Nanobody design against a gammaproteobacterial serine acetyltransferase

The site on this serine acetyltransferase posed a problem of mixed chemistry. Its loops set aromatic and aliphatic side chains among amides and charges of both signs, so a binder had to cover the greasy parts without leaving buried polar groups short of partners. All structures and outcomes here were computed rather than measured, with each change judged by how the predicted interface responded.

Target sequence: MGDKKPFSWLRLFHRVFFCQRSRYLFWWRVAQYFYFSPHRFLHKLGIRIGASNNRKYCNDISLKTRIGKGLSLPHPIGIVLTNYCQLGEYVTIMQGVTIGVKEKEGKANIQVGNHVYIGCNSSIIGGEINIGDNAIIGAHALVLKDVGEGCRYINKMNFEINKYC

Starting nanobody: EVQLVESGGGLVQAGGSLRLSCAASGFTSGPFRRTWYRQAPGKEREWVAAIHGQGHTLYADSVKGRFTISRDNSKNTVYLQMNSLKPEDTAVYYCNVFRLGGSGVFLDYWGQGTQVTVSS

Residues are numbered sequentially along each chain, not by an antibody scheme. In the starting model, the nanobody's CDR2 lay against target Tyr90 and His115, CDR1 reached His115 and Asn134, and CDR3 met Tyr117, Ile136 and Arg152. Framework residues covered target Glu149 and Gly150. Every swap below was in the nanobody, and each variant was built on and compared with the current lead, initially this starting design.

1. Gly55Lys/Phe98Met/Gly104Asp left predicted binding about the same. In CDR3, methionine took over the phenylalanine's packing against target Tyr117 and Ile136, suggesting that a flexible hydrophobic chain could serve there. Neither Lys55 in CDR2 nor Asp104 in CDR3 found a steady partner, and framework Tyr37 lost its hydrogen bond to the backbone of target Gly150. The swaps were not kept.

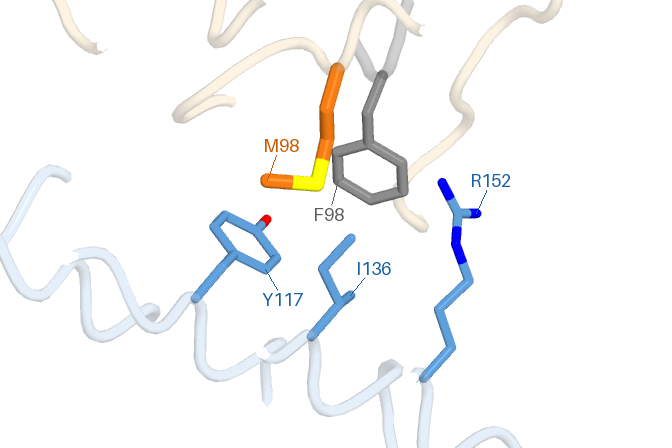
Phe98Met beside target Tyr117, Ile136 and Arg152, with the old side chain gray, the new one orange and target residues blue. Each close-up shows one of several predicted models, with close polar atoms joined by dashes; the text counts only contacts that most of the models share.

2. His52Ile/Gly55Leu, both in CDR2, was predicted to bind more weakly and was dropped. His52 had rested on target His115, while Gly55 had no lasting contact. The variant could not be placed reliably, so either losing the polar ring or giving up glycine's flexibility might have been responsible.

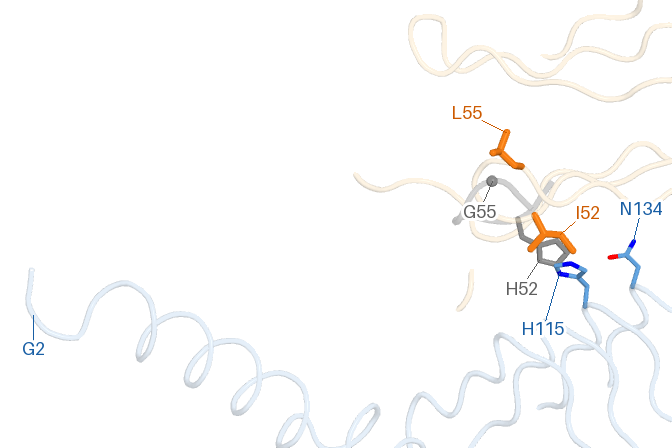
His52Ile/Gly55Leu near target His115 and Asn134.

3. With His52Asn/Leu58Gly/Gly104Arg, predicted affinity was lower, and the lead stood. Leu58 in CDR2 had covered target Asn114, His115, Asp133 and Asn134, which glycine had no side chain to do. That was a plausible cost, but three swaps and an uncertain binding mode left the cause open.

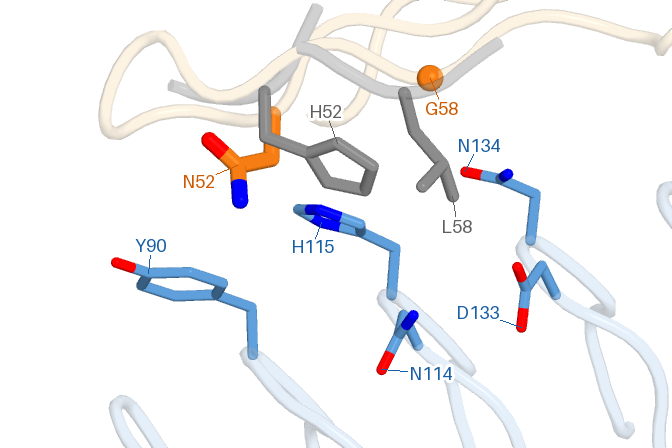
Leu58Gly and His52Asn with target Asn114, His115, Asp133 and Asn134.

4. His56Tyr in CDR2 was predicted to be damaging and was discarded. The histidine had both packed against target Tyr90 and hydrogen-bonded to it. No convincing complex emerged with tyrosine, whose longer side chain, with its polar group at the far tip, probably could not reproduce that pairing.

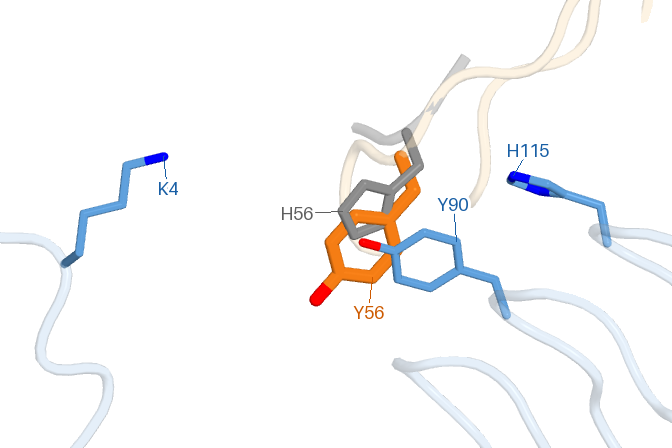
His56Tyr beside target Tyr90 and His115.

5. Gln54Asp/Leu58Tyr/Asp108Tyr gave weaker predicted binding and was set aside. Gln54 in CDR2 had only grazed target Tyr90, but Asp108 in CDR3 had formed a salt bridge with target Arg152. Removing that charge or enlarging Leu58 seemed the likelier causes, although the variant had no dependable orientation to inspect.

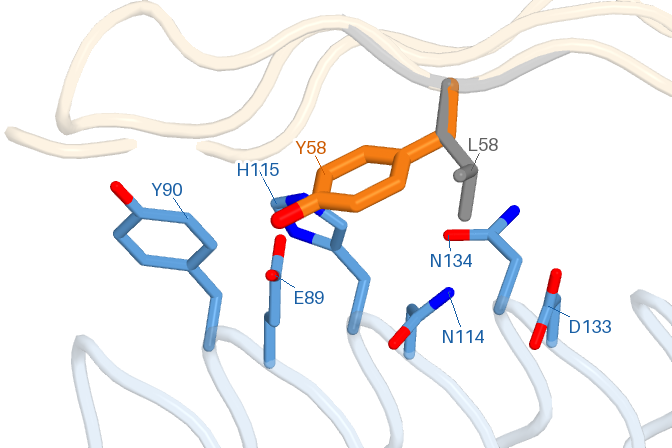
Leu58Tyr, overlaid on the earlier design's pose, near target Asn114, His115, Asp133 and Asn134.

6. Predicted affinity fell with His56Asn/Asp108Asn, so neither swap was retained. Asparagine could still hydrogen-bond, but it offered no ring for target Tyr90 and no charge for target Arg152. The complex was poorly defined, and the two possible costs could not be separated.

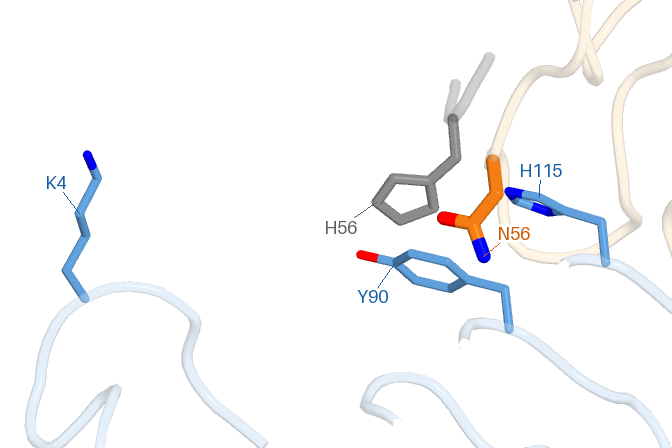
His56Asn beside target Tyr90 and His115.

7. His52Asn alone was predicted to bind more tightly and became the current lead. The smaller amide still packed on target His115, and the new contacts appeared in the framework, where Tyr37 hydrogen-bonded to target Arg152 and Trp47 to target Glu149, though Trp47 left target Asp133. Less bulk may have let the nanobody settle differently. The result also pointed to the other swaps as the trouble in variant 3.

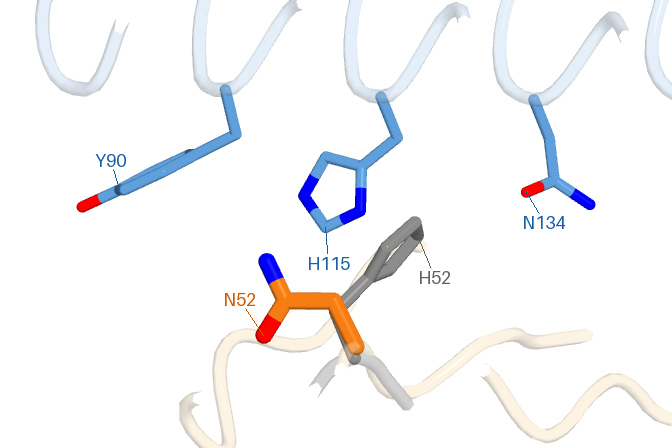
His52Asn among target Tyr90, His115 and Asn134.

8. Arg33Lys/Gly101Leu was predicted to be tolerated, with no real gain, and was not adopted. In CDR1, lysine kept arginine's hydrogen bonds to target Asn134 and the His115 backbone, while its packing moved from Ile136 to His115. The guanidinium group therefore seemed dispensable. In CDR3, Gly101 had brushed target Met94, and leucine found no steady contact.

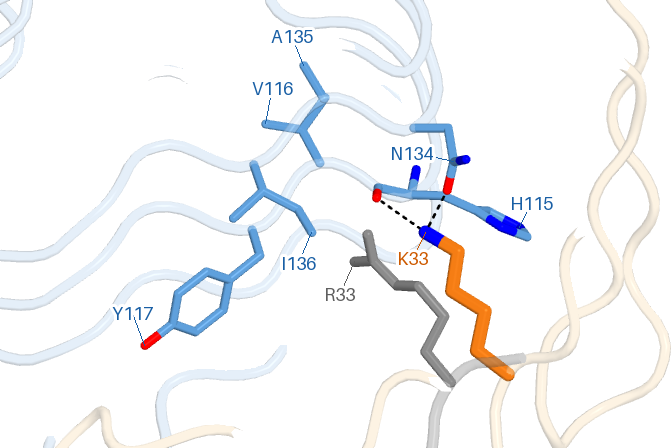
Arg33Lys near target His115, Asn134 and Ile136.

9. Thr35Val/Asn52Pro/Leu58Phe made predicted binding much weaker and was rejected. Thr35 in CDR1 had been at the edge of target Asn134, and the other two residues had lain against target His115. Proline could have distorted CDR2 and phenylalanine could have crowded it, but no trustworthy complex was available to decide.

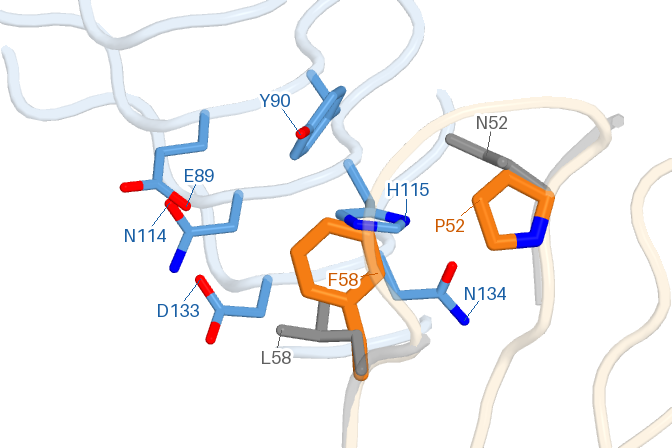
Leu58Phe and Asn52Pro, overlaid on the earlier design's pose, near target Tyr90, Asn114 and His115.

10. Asn52Arg was predicted to be severely damaging, leaving the lead unchanged. A long, charged chain replaced the compact amide against target His115, and the nanobody no longer docked convincingly. Arginine was probably hard to accommodate there in the existing orientation.

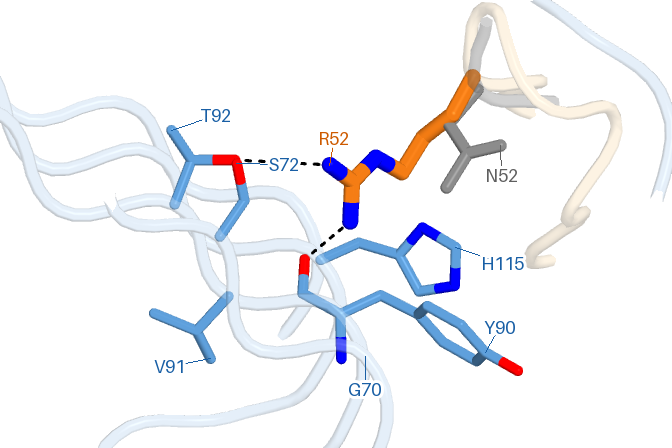
Asn52Arg near target Tyr90, Thr92 and His115.

11. For Arg33Thr/Gln54Ile/Asp108Glu, predicted affinity was far lower, and the swaps were dropped. Threonine may have been too short to reach target His115 and Asn134, while glutamate kept the charge for target Arg152 but changed its reach. Isoleucine also put a greasy group at the margin of target Tyr90. With the placement uncertain, no single swap could be blamed.

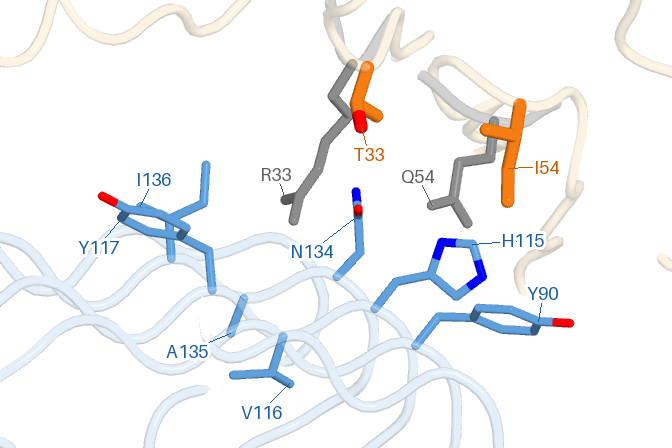
Arg33Thr and Gln54Ile, overlaid on the earlier design's pose, with target Tyr90, His115 and Asn134.

12. Arg33Glu/Phe106Tyr strengthened predicted binding and became the current lead. Despite the charge reversal, Glu33 still hydrogen-bonded to target Asn134, and it bonded to the His115 side chain where arginine had used the backbone. In CDR3, Phe106 had packed on target Ile154, whereas tyrosine lay against Tyr117 and Ala139. Framework Trp47 also switched its hydrogen bond from target Glu149 to Asn134. Either swap, or both, could have supplied the gain.

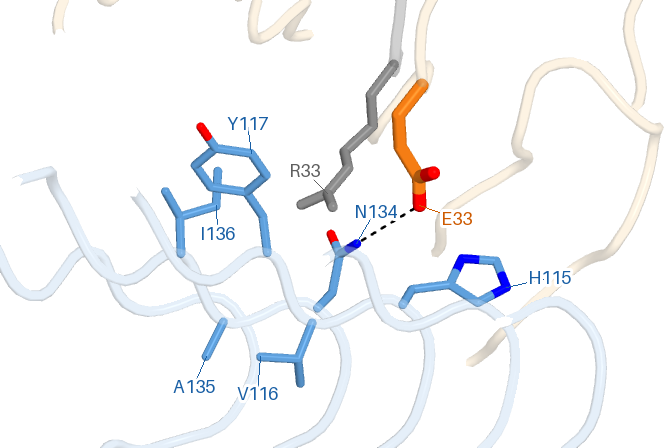
Arg33Glu near target His115, Asn134 and Ile136.

13. Asn96Trp in CDR3 was predicted to bind far more weakly and was not kept. Asn96 had hydrogen-bonded to target Arg152, alongside Tyr37 and Asp108. The variant had no credible binding mode, and the bulky indole had probably disrupted this polar cluster as well as removing the amide.

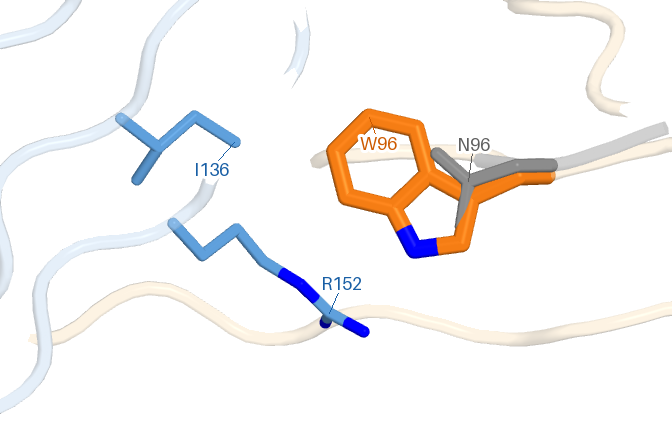
Asn96Trp beside target Ile136 and Arg152.

14. With Asn52Glu, predicted affinity dropped sharply, and the lead held. The packing on target His115 gave way to an ill-defined complex. Since arginine had also fared badly, length or the burial of a charge seemed a better explanation than the sign of that charge.

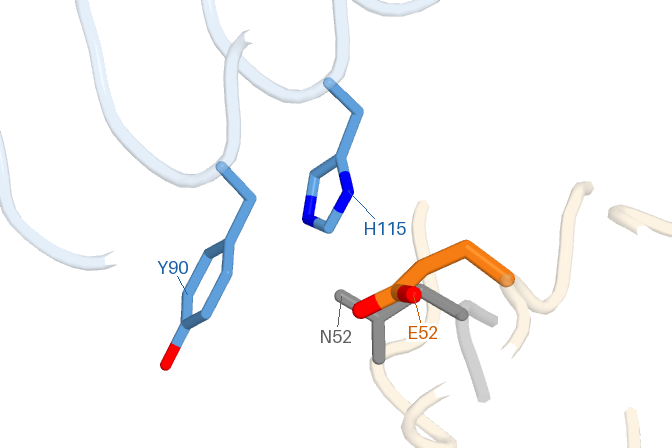
Asn52Glu beside target Tyr90 and His115.

15. Asn52Arg/Leu58Phe/Tyr106Arg had weaker predicted binding and was discarded. Here the nanobody docked in a shifted position, with Arg52 hydrogen-bonded to target His115 and the Tyr90 backbone, and Phe58 packed on Tyr90 in place of Asp133. However, Arg106 lost tyrosine's packing, Glu33 lost its bond to target Asn134, and Tyr37 lost its bond to target Arg152. Framework Asp61 also came close to the like-charged target Glu149. The new contacts apparently did not repay these costs.

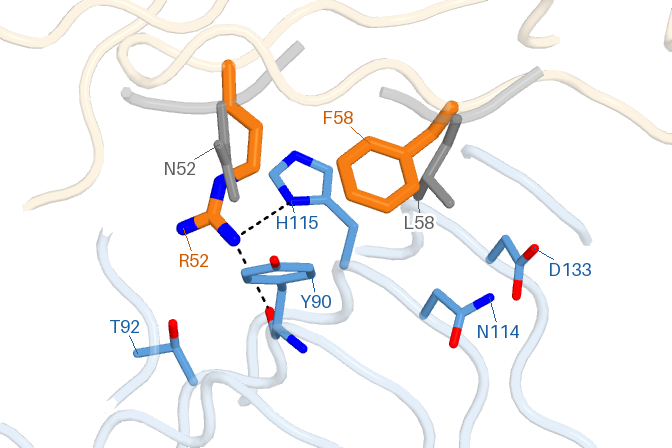
Leu58Phe and Asn52Arg with target Tyr90, Asn114, His115 and Asp133.

16. Ala50Lys/Leu58Gly/Gly104Pro was predicted to be highly damaging and went no further. It put a long, charged chain where Ala50 in CDR2 had just reached target Asn134, stripped away Leu58's packing and stiffened CDR3. Any of these could explain the result, and the modelled complex was too uncertain to distinguish them.

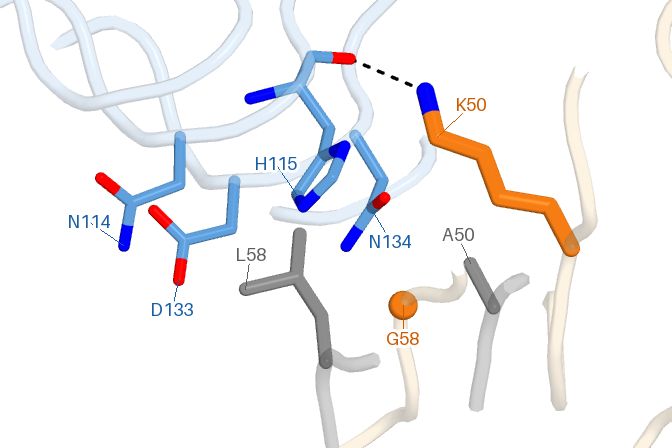
Ala50Lys and Leu58Gly near target Asn114, His115, Asp133 and Asn134.

17. Gln54Asp/Leu100Ile made little difference to predicted affinity, so the lead remained. Aspartate skimmed target Tyr90 much as glutamine had. In CDR3, Leu100 had packed on target Tyr117 and isoleucine made no consistent contact, a loss with little apparent cost.

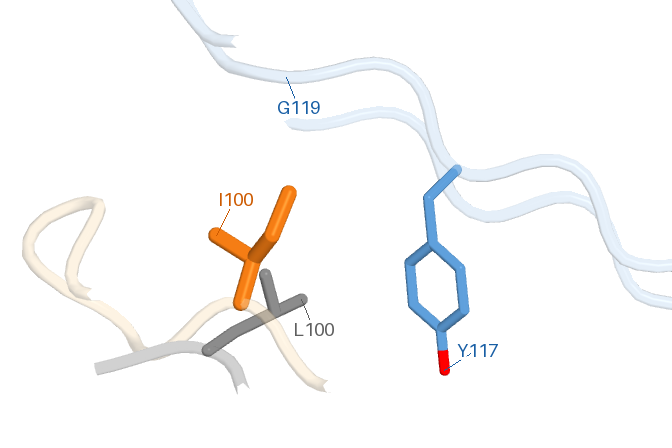
Leu100Ile beside target Tyr117 and Gly119.

18. Gln54Asp/Leu100Ile/Val105Gly was predicted to bind more tightly and became the current lead. It differed from variant 17 only by Val105Gly, so that CDR3 swap made the difference in this background. Valine had no steady contact, whereas the glycine backbone hydrogen-bonded to target Tyr117. Ile100 now packed on target Thr92, Met94 and Tyr117, the Ser103 backbone bonded to target Gln95, Tyr106 reached target Ile136, and Asp54 settled on target Tyr90. Removing the branched side chain probably freed the loop to lie closer to the surface.

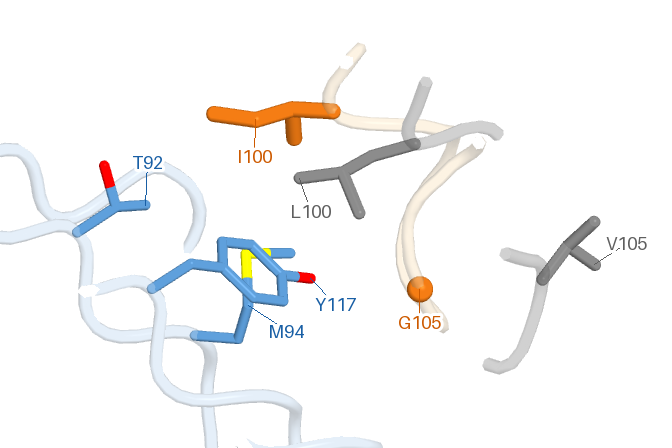
Leu100Ile and Val105Gly with target Thr92, Met94 and Tyr117.

Variant 18 was the best design overall, carrying Arg33Glu/His52Asn/Gln54Asp/Leu100Ile/Val105Gly/Phe106Tyr. Its predicted binding was much stronger than that of the starting nanobody, although the modelled interface was only moderately confident.

Final nanobody: EVQLVESGGGLVQAGGSLRLSCAASGFTSGPFERTWYRQAPGKEREWVAAINGDGHTLYADSVKGRFTISRDNSKNTVYLQMNSLKPEDTAVYYCNVFRIGGSGGYLDYWGQGTQVTVSS

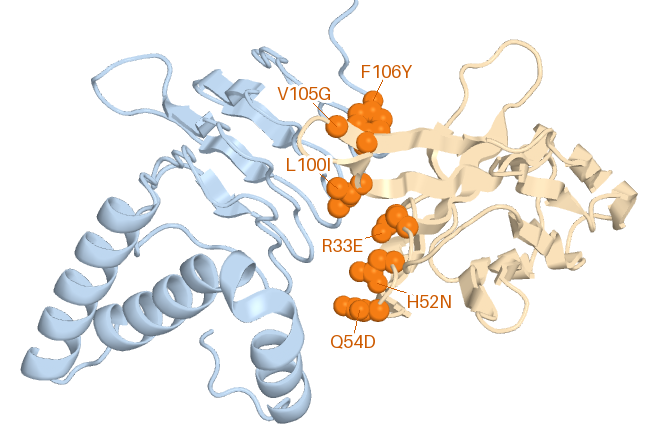
The whole final complex, with the target pale blue, the nanobody pale orange and side chains that differ from the start as orange spheres.

Around target Tyr90, His115 and Asn134, the predictions favored closely fitted polar residues: histidine at nanobody position 56, a compact, neutral asparagine at 52, and a long hydrogen-bonding chain at 33, where either charge was accommodated. Leucine at 58 covered the adjoining surface, and every variant replacing it fared worse, though always with other swaps present.

On the target patch around Met94, Tyr117 and Ile136, they favored hydrophobic or aromatic side chains at nanobody positions 98, 100 and 106, with glycine at 105 apparently letting the CDR3 backbone join in. Target Arg152 was best served by nanobody Asn96, Asp108 and Tyr37, although the aspartate was never tested alone, while framework Trp47 covered target Asn134, Glu149 and Gly150. The clearest things to avoid were long, charged side chains at 52, tyrosine at 56 and tryptophan at 96.